# Design review: a nanobody against Crl

The target is the sigma factor-binding protein Crl from Pseudaeromonas: MSAMHPNGRHTQDAFMQLGPYLRPEQSDSQRYFFDCLEVCLNLKHEPELREFWGWWLELTPCDSGFAMKSEFGLFSKEGIWEACTPPAKHKAALGASRQQFLGRLEALLTKWQMALVESRPAPASQPDEQPSAEPA

The starting binder is a nanobody (VHH): DVQLVESGGGLVQPGGSLRLSCAASGDRFTLPLTGWYRQAPGKQRELVATIGSLGNTYYADSVKGRFTISRDNAKNTVYLQMNSLRPEDTAVYYCNALALLRSGRIGSYWGQGTLVTVSS

Here is the predicted structure of the unmutated complex.
Amino acid sequence: MSAMHPNGRHTQDAFMQLGPYLRPEQSDSQRYFFDCLEVCLNLKHEPELREFWGWWLELTPCDSGFAMKSEFGLFSKEGIWEACTPPAKHKAALGASRQQFLGRLEALLTKWQMALVESRPAPASQPDEQPSAEPA
Amino acid sequence: DVQLVESGGGLVQPGGSLRLSCAASGDRFTLPLTGWYRQAPGKQRELVATIGSLGNTYYADSVKGRFTISRDNAKNTVYLQMNSLRPEDTAVYYCNALALLRSGRIGSYWGQGTLVTVSS
């Protein structure tokens, strides 16, 4: 199964075409990381102190294709991501964007004769590589 | 490290227009949540406009109706169209991008700035 995956550069190039979400600097052949952050106004002057609603998604190669973890959440002014359900106003747009992305991803993987498999949520046993996908 | 590169600054008369561009210096960085900030001499840096991953935008009151932020995902570039420029818009303009890190923290990336001078 691993021999059927495209090489890492080809995979990354294809994933970059699915939207503006791939973070190449946080991706390699063993996992691909995506994020989507929505603009949220706050009173802080520095961008690092602002709050954002969004989602992230991580793909890991597996025997049938790619395993997926994903989460909606908030980057808070405490400077860390917290998994949570966004308010309805933001959830509709973020949910639609993730569904559209997933549709394009599934179409791509179908061309590669691969499946997209949701990973089972793990308890908080992961190291502090948060947000290591608890739900999905 | 990822470096953002601004371009399009220059000298322009009041009432004129400029278009600033922001792109990554490397070929493998997609622009995430991105904003324009400016700093005039002797002043604190201030937010001008920002655009999210979904294309939603925010503008400072001082530039609403005159400036437009946009993104072109195919070119991996964010633009600031500045119209009806005033001397008060004179500043160094900086691009900033924010991405969620796998650690749960925010990655923040700044350019070196491009100077905009508005004077007769």
């Amino acid at each position: 199964m691993s021999a059927m995956h495209p090489n890492g550069r080809h995979t990354q190039d294809a994933f970059m075409q699915l939207g503006p979400y791939l973070r190449p600097e946080q991706s390699d052949s063993q996992r691909y990381f995506f994020d989507c952050l929505e603009v949220c106004l706050n009173l802080k002057h520095e961008p690092e102190l602002r709050e954002f609603w969004g989602w992230w998604l991580e793909l890991t190669p597996c025997d049938s294709g790619f395993a997926m973890k994903s989460e909606f959440g908030l980057f808070s002014k405490e400077g860390i991501w917290e998994a949570c359900t966004p308010p309805a106003k933001h959830k509709a747009a973020l949910g639609a964007s993730r569904q559209q992305f997933l549709g394009r991803l599934e179409a791509l993987l179908t061309k590669w004769q691969m499946a997209l498999v949701e990973s089972r949520p793990a308890p908080a046993s992961q190291p502090d590589e948060q947000p290591s996908a608890e739900p999905a | 490290d990822v470096q953002l590169v601004e371009s399009g600054g220059g000298l322009v008369q009041p009432g004129g227009s400029l278009r600033l561009s922001c792109a990554a210096s490397g070929d493998r960085f997609t622009l995430p949540l991105t904003g324009w900030y400016r700093q005039a001499p002797g002043k604190q840096r201030e937010l001008v406009a920002t655009i999210g991953s979904l294309g939603n935008t925010y503008y400072a009151d001082s530039v609403k109706g005159r400036f437009t932020i946009s993104r072109d995902n195919a070119k991996n570039t964010v633009y600031l169209q500045m119209n009806s420029l005033r001397p008060e818009d004179t500043a160094v303009y900086y691009c900033n991008a924010l991405a969620l890190l796998r650690s749960g923290r925010i990655g923040s990336y700044w350019g070196q700035g491009t100077l905009v001078t508005v004077s007769s």

The site centres on a Crl strand running through F33, D35, C36, L37, E38 and V39, with the target's aromatic F52, W56, F75 and W81 on other strands. Around this core, Crl presents a loop from P20 to Q26, a helix bearing R9, D13 and M16, and another bearing A93 and S97. The nanobody's CDR1 meets the first helix and the loop, CDR2 pairs with the central strand, and CDR3 covers the aromatic patch.

All structures and changes in binding here are a model's predictions, not measurements. Residues are numbered sequentially along each chain, without an antibody scheme. Every edit is in the binder, and each mutant is compared with the reference, the best design up to that point.

## R28Y and L100K

Binder R28 forms a salt bridge with Crl D13, while L100 rests against Crl F33, D35, W56 and W81. Changing them to tyrosine and lysine is predicted to be very harmful. No reliable pose emerges, so the new contacts are unknown. Burying a charge among aromatic rings is a plausible cause, though R28Y may contribute.

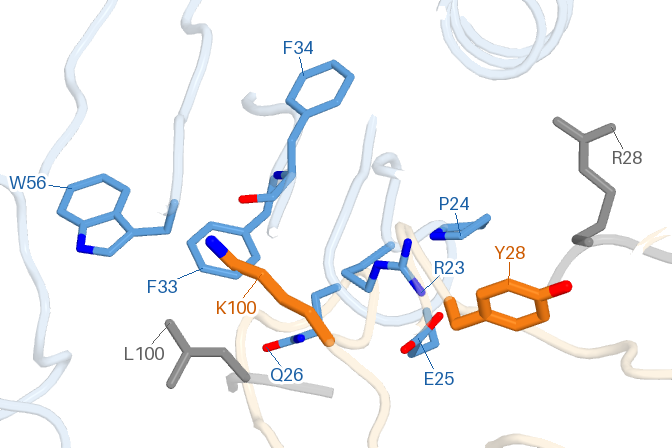
L100K and R28Y are overlaid on the earlier pose, with old side chains gray, new ones orange and Crl residues, including Q26, F33 and W56, blue. Each close-up shows one of several predicted models, with close polar atoms joined by dashes; some don't hold up in repeat predictions, and the text doesn't count them.

## T30Q and L54Y

In CDR1, T30 touches Crl M16 and hydrogen-bonds to L22 and R23. In CDR2, L54 lies against Crl C36, A93, L94 and S97. The pair of edits is predicted to be helpful, and this mutant becomes the reference.

Q30 hydrogen-bonds to the backbone of Crl M16, G19 and L22. Y54 lies along Crl A96, S97 and Q100, and its backbone bonds to Crl E38. The longer amide probably reaches more of the loop's backbone while the ring covers the helix, but neither edit is tested alone.

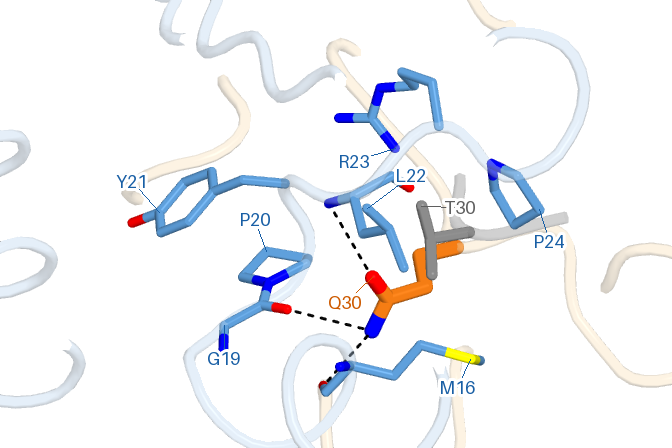
T30Q is shown with Crl M16 and the loop from G19 to P24.

## G52S and S53L

Binder G52 only grazes Crl L37 and E38, while S53 sits against Crl Y21 and C36 and bonds through its backbone to L37 and E38. Enlarging both is predicted to be harmful. S52 gains a hydrogen bond to Crl E38 and L53 reaches Crl P20, but binder positions 53 and 55 lose their backbone bonds to the strand. The added bulk seems to disturb the pairing of the two chains.

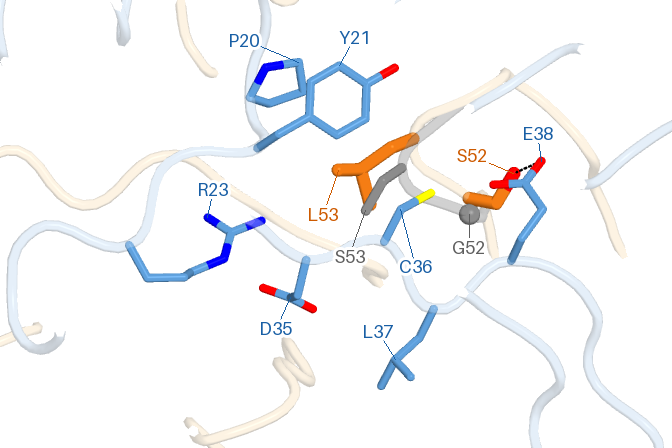
S53L and G52S appear beside Crl P20, Y21, C36, L37 and E38.

## S53P and Y54K

These edits replace the strand-pairing S53 and its neighbour Y54, which covers Crl A96, S97 and Q100. The predicted effect is harmful. P53 still touches Crl Y21 and C36 but loses its backbone bonds, consistent with proline having no amide hydrogen to donate. K54 retains only Crl S97 on the helix, so either loss could matter.

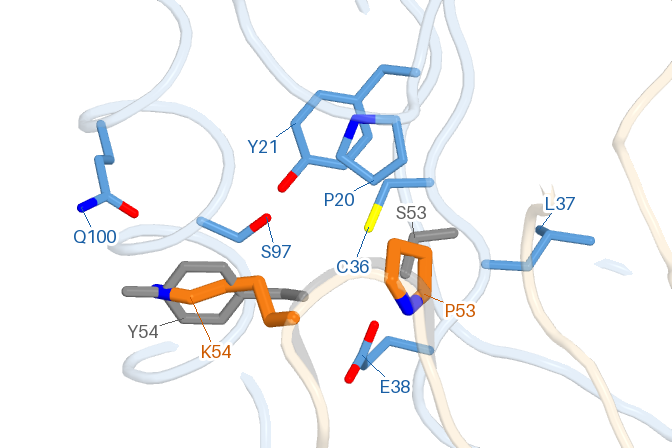
S53P and Y54K are drawn with Crl Y21, C36, L37, E38 and S97.

## R28K and L33F

In the reference, R28 contacts Crl Q12, D13 and M16, and L33 touches Crl L37, E38, C40 and F52. This mutant is predicted to be harmless but no improvement, so the reference stays. The pose shifts, F33 adds Crl L43, and K28 loses the salt bridge while remaining near the positive Crl R9. A gain and a loss may cancel, or both may be minor.

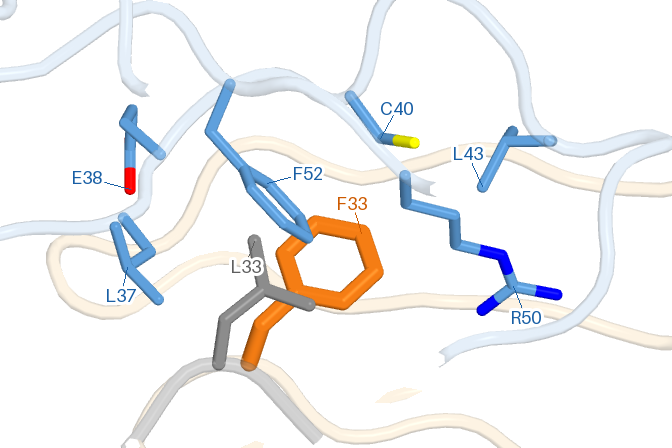
L33F is shown among Crl L37, E38, C40, L43 and F52.

## R28Y and Y54L

Tyrosine replaces the arginine paired with Crl D13, and position 54, on Crl A96, S97 and Q100, returns to leucine. Together they are predicted to be strongly harmful. In a shifted pose, Y28 finds no lasting partner, L54 touches Crl E38 and A93, and binder Q30 leaves Crl M16 and G19. Loosening the hold on both helices at once may explain the size of the loss.

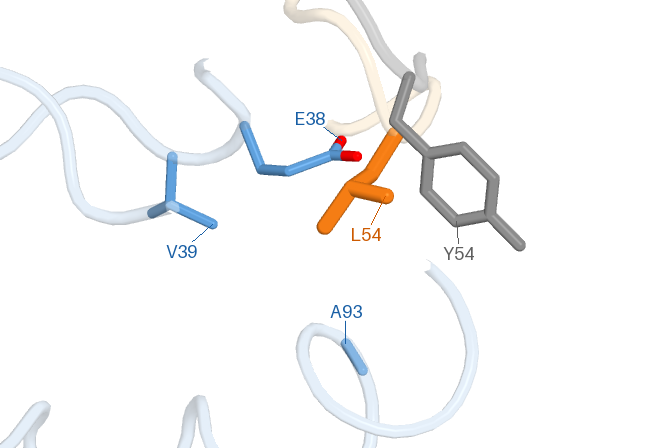
Y54L appears near Crl E38, V39 and A93, with the old binder overlaid on the new pose.

## Y58L and L100P

Binder Y58 leans on Crl V39 and L43. L100 contacts Crl W56 and W81, and its backbone bonds to Crl Q26 and D35. The substitutions are predicted to be very harmful. L58 keeps only Crl L43, while P100 trades the tryptophans for Crl L37 and F75 and loses the bond to D35. Proline probably suits neither the backbone bonding nor the packing here, although Y58L may share the blame.

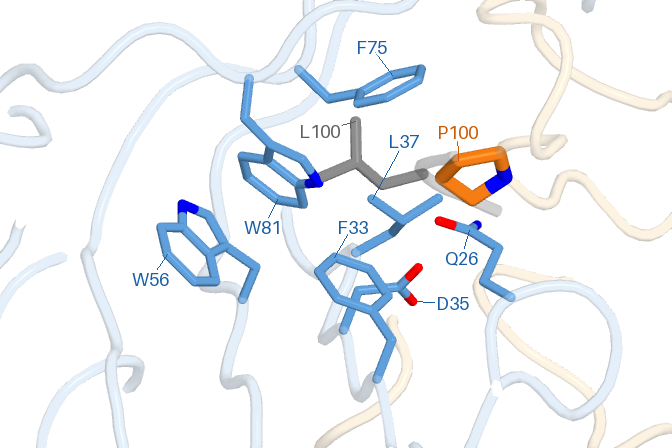
L100P is drawn with Crl Q26, D35, L37, W56, F75 and W81.

## S53T and L98T

S53 lies against Crl Y21 and C36, and L98 in CDR3 touches Crl P47 and F52. Threonine at both positions is predicted to be helpful, and both edits enter the reference.

T53 preserves the backbone pairing, adds contact with Crl P20 and hydrogen-bonds through its side chain to the backbone of Crl L37. T98 keeps only Crl F52. Unlike leucine or proline, threonine at 53 offers a hydroxyl with little extra bulk, a likely advantage that cannot be separated from the effect of L98T.

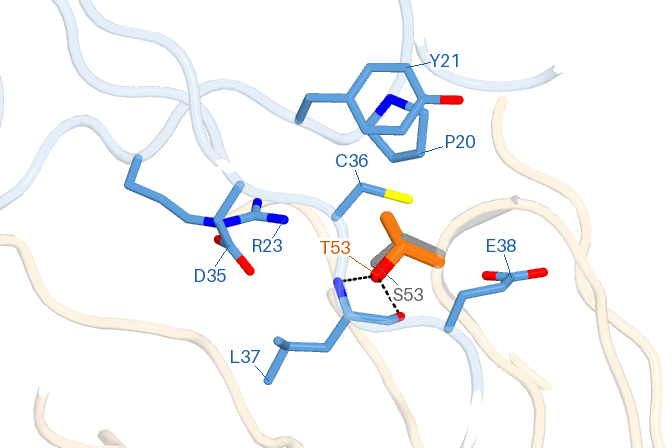
S53T is shown beside Crl P20, Y21, C36, L37 and E38.

## R28I and G52N

Binder R28 bonds to Crl Q12 and D13, while G52 has only marginal contact with Crl L37 and E38. This combination is predicted to be severely harmful. The binder shifts, I28 makes no consistent contact, and N52 merely brushes Crl E38. Binder Q30 again leaves Crl M16 and G19, suggesting that displacement of CDR1 is part of the cost, whichever edit causes it.

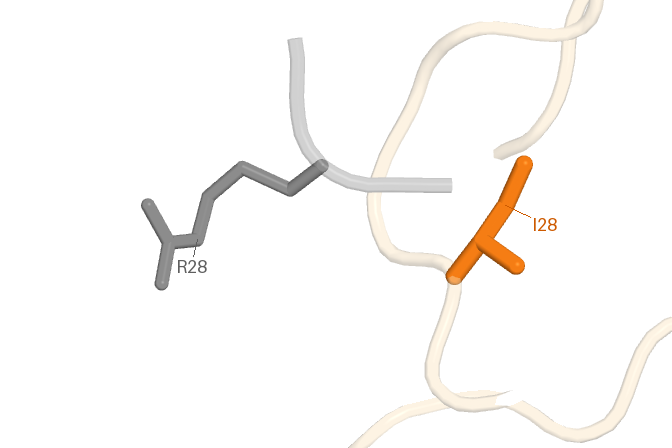
R28I is shown with the old binder overlaid on the new pose and no Crl residue near enough to draw.

## P32T and I106V

Binder P32 just reaches Crl R23, and I106 rests on Crl F52 and F75. Editing both is predicted to be very harmful, and the mutant cannot be placed with confidence. The old contacts do not explain so large an effect, though proline may help hold CDR1 in shape.

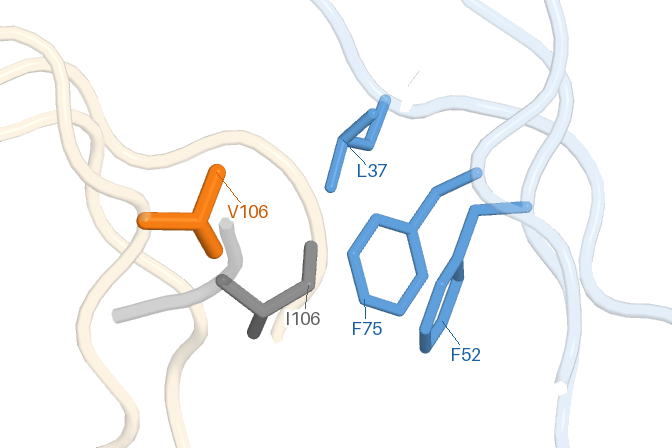
I106V is overlaid on the earlier pose beside Crl L37, F52 and F75.

## Y58M and A99Y

Y58 now touches only Crl L43, and the small A99 skims Crl R23, D35 and L37. The prediction is that these edits are helpful, making this mutant the reference. Y99 settles against Crl R23, while M58 makes only slight contact with Crl C40. An aromatic ring against arginine is often favorable and may supply the gain, but M58 could also contribute.

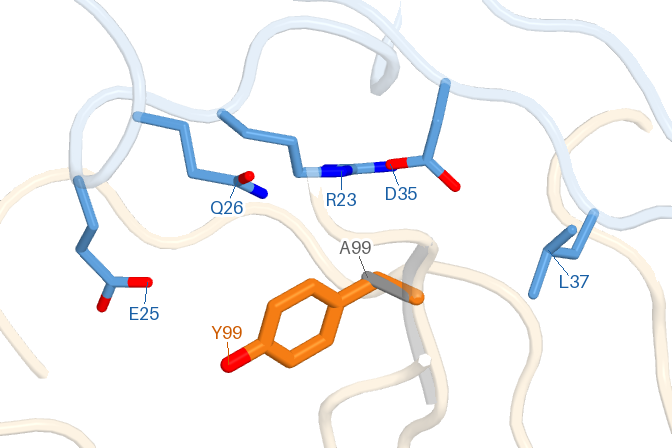
A99Y appears with Crl R23, E25, Q26, D35 and L37.

## R28W and L100E

Tryptophan replaces the arginine on Crl Q12, D13 and M16, and glutamate replaces the leucine on Crl D35, W56 and W81. A strongly harmful effect is predicted, with no dependable pose to inspect. A carboxylate in a largely nonpolar patch beside the acidic Crl D35 is probably costly, while the role of W28 is unresolved.

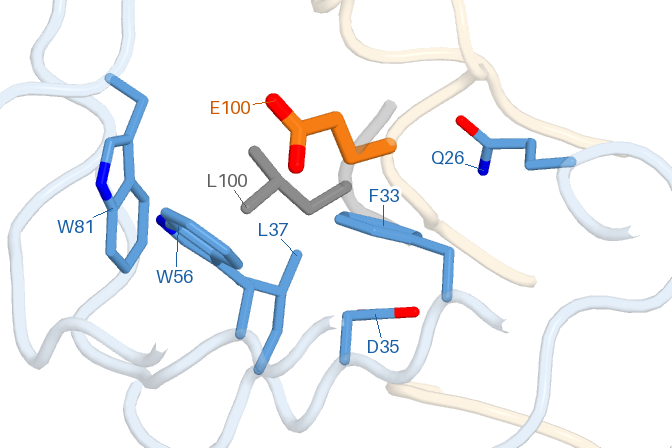
L100E is overlaid on the earlier pose among Crl F33, D35, W56 and W81.

## Q30M and L100W

Binder Q30 hydrogen-bonds to the backbone of Crl M16, and L100 sits against Crl D35, W56 and W81. This mutant is predicted to be very harmful. M30 still touches Crl M16 and P20 but loses the side-chain bond. W100 keeps leucine's packing partners and adds Crl F33, yet loses the backbone bond to Crl D35. Extra nonpolar surface apparently does not make up for the missing hydrogen bonds.

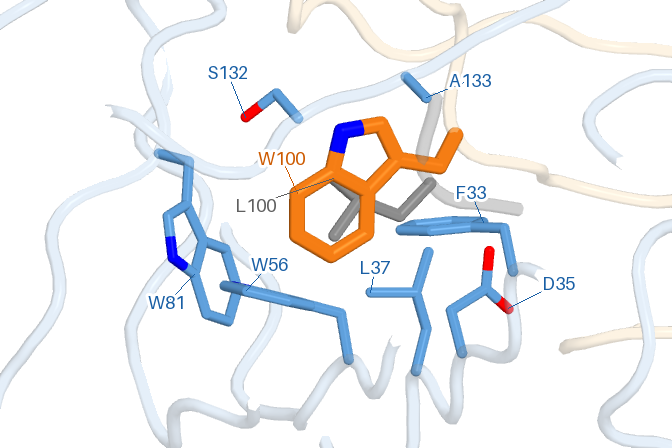
L100W is drawn with Crl F33, D35, L37, W56 and W81.

## R28F and L101T

R28 engages Crl Q12, D13 and M16 close to the like-charged Crl R9, and L101 touches Crl Q26. The edits are predicted to be harmless, with no clear gain, and are not kept. F28 lies against Crl M16 and P24, and T101 still meets Crl Q26. The salt bridge thus appears replaceable, perhaps because ring packing and relief of charge repulsion compensate.

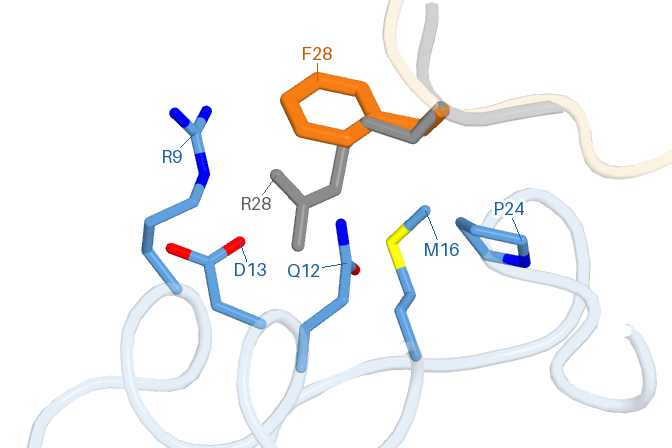
R28F is shown near Crl R9, Q12, D13, M16 and P24.

## L100V and R102K

L100 contacts Crl D35, W56 and W81, while R102 stretches across Crl Q26, R31 and F33 and forms a salt bridge with E58. These conservative swaps are predicted to be harmful. V100 loses both tryptophans and the bond to Crl D35, touching Crl F33, L37 and F75 instead. K102 loses its packing and salt bridge but stays near the positive Crl R31. Both side chains may be too short for their former partners.

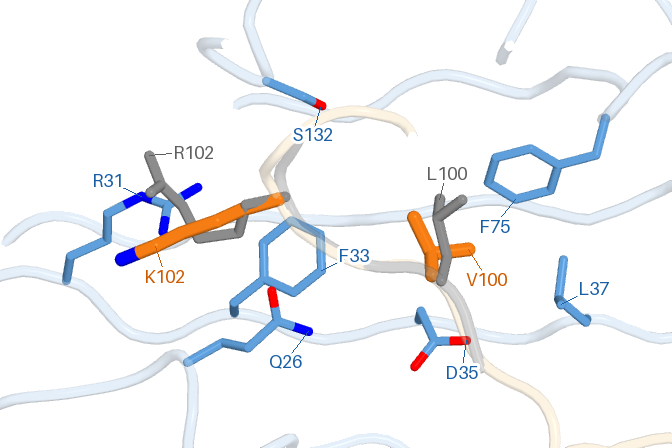
L100V and R102K appear with Crl Q26, R31, F33, D35, L37 and F75.

## Y54L and L101G

Binder Y54 covers Crl A96 and S97, and L101 leans on Crl Q26. Replacing them is predicted to be highly harmful. L54 finds broad contact with Crl Y21, C36, E38, A93, L94 and S97 but loses its backbone bond to E38, and G101 hardly meets the target. The lost bond, or a floppier CDR3, could account for the result.

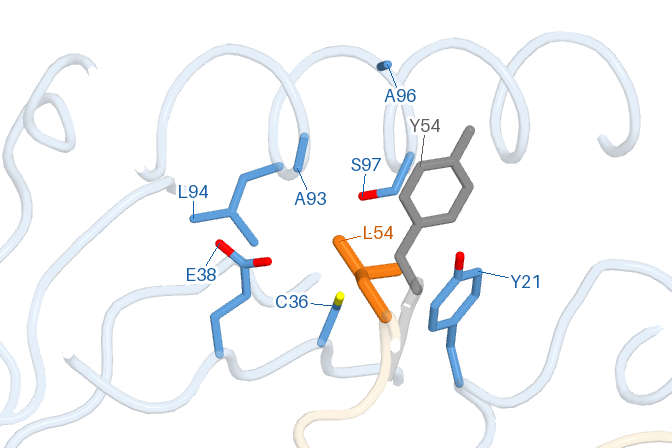
Y54L is drawn with Crl Y21, C36, E38, A93, L94, A96 and S97.

## The final design

The best design carries T30Q, S53T, L54Y, Y58M, L98T and A99Y: DVQLVESGGGLVQPGGSLRLSCAASGDRFQLPLTGWYRQAPGKQRELVATIGTYGNTMYADSVKGRFTISRDNAKNTVYLQMNSLRPEDTAVYYCNATYLLRSGRIGSYWGQGTLVTVSS

It is predicted to bind far better than the starting nanobody, and its interface is modelled with confidence.

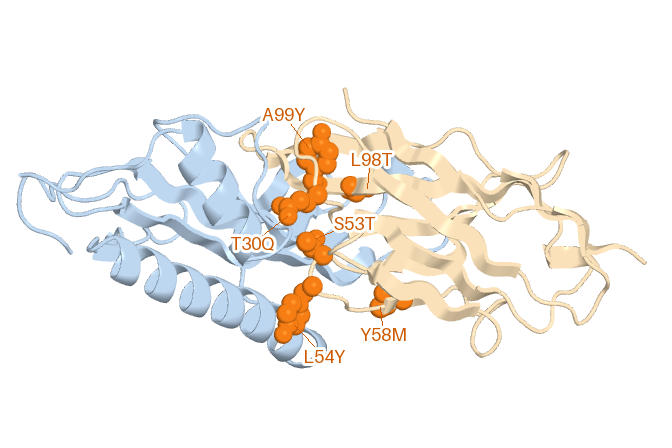
The final complex shows Crl in pale blue and the binder in pale orange, with side chains that differ from the start as orange spheres.

## What Crl wants from a binder

Because edits come in pairs, preferences at single positions are inferences. The predictions favor a CDR2 whose backbone bonds to Crl L37 and E38. That goes with glycine at binder position 52, a small hydroxyl residue at 53, preferably threonine, and tyrosine at 54 against the helix. Mutants that enlarge G52, put leucine or proline at 53, or replace Y54 all fare worse.

In CDR3, they favor leucine at 100, which reaches Crl W56 and W81 while keeping its backbone bond to D35. Every mutant with a charge, proline, valine or tryptophan there loses ground. Arginine at 102 reaches Crl E58, and tyrosine at 99 covers Crl R23. Position 101 appears to accept threonine, whereas glycine is suspect.

In CDR1, they favor glutamine at 30 to bond with the target's backbone and a hydrophobic residue at 33 against Crl L37 and F52. Position 28 can hold arginine, lysine or phenylalanine in the combinations tried, while tyrosine, isoleucine and tryptophan appear only in much poorer mutants. Binder P32 and I106 are best retained until tested separately. Across the site, the predictions favor modest added packing that leaves the backbone hydrogen bonds intact.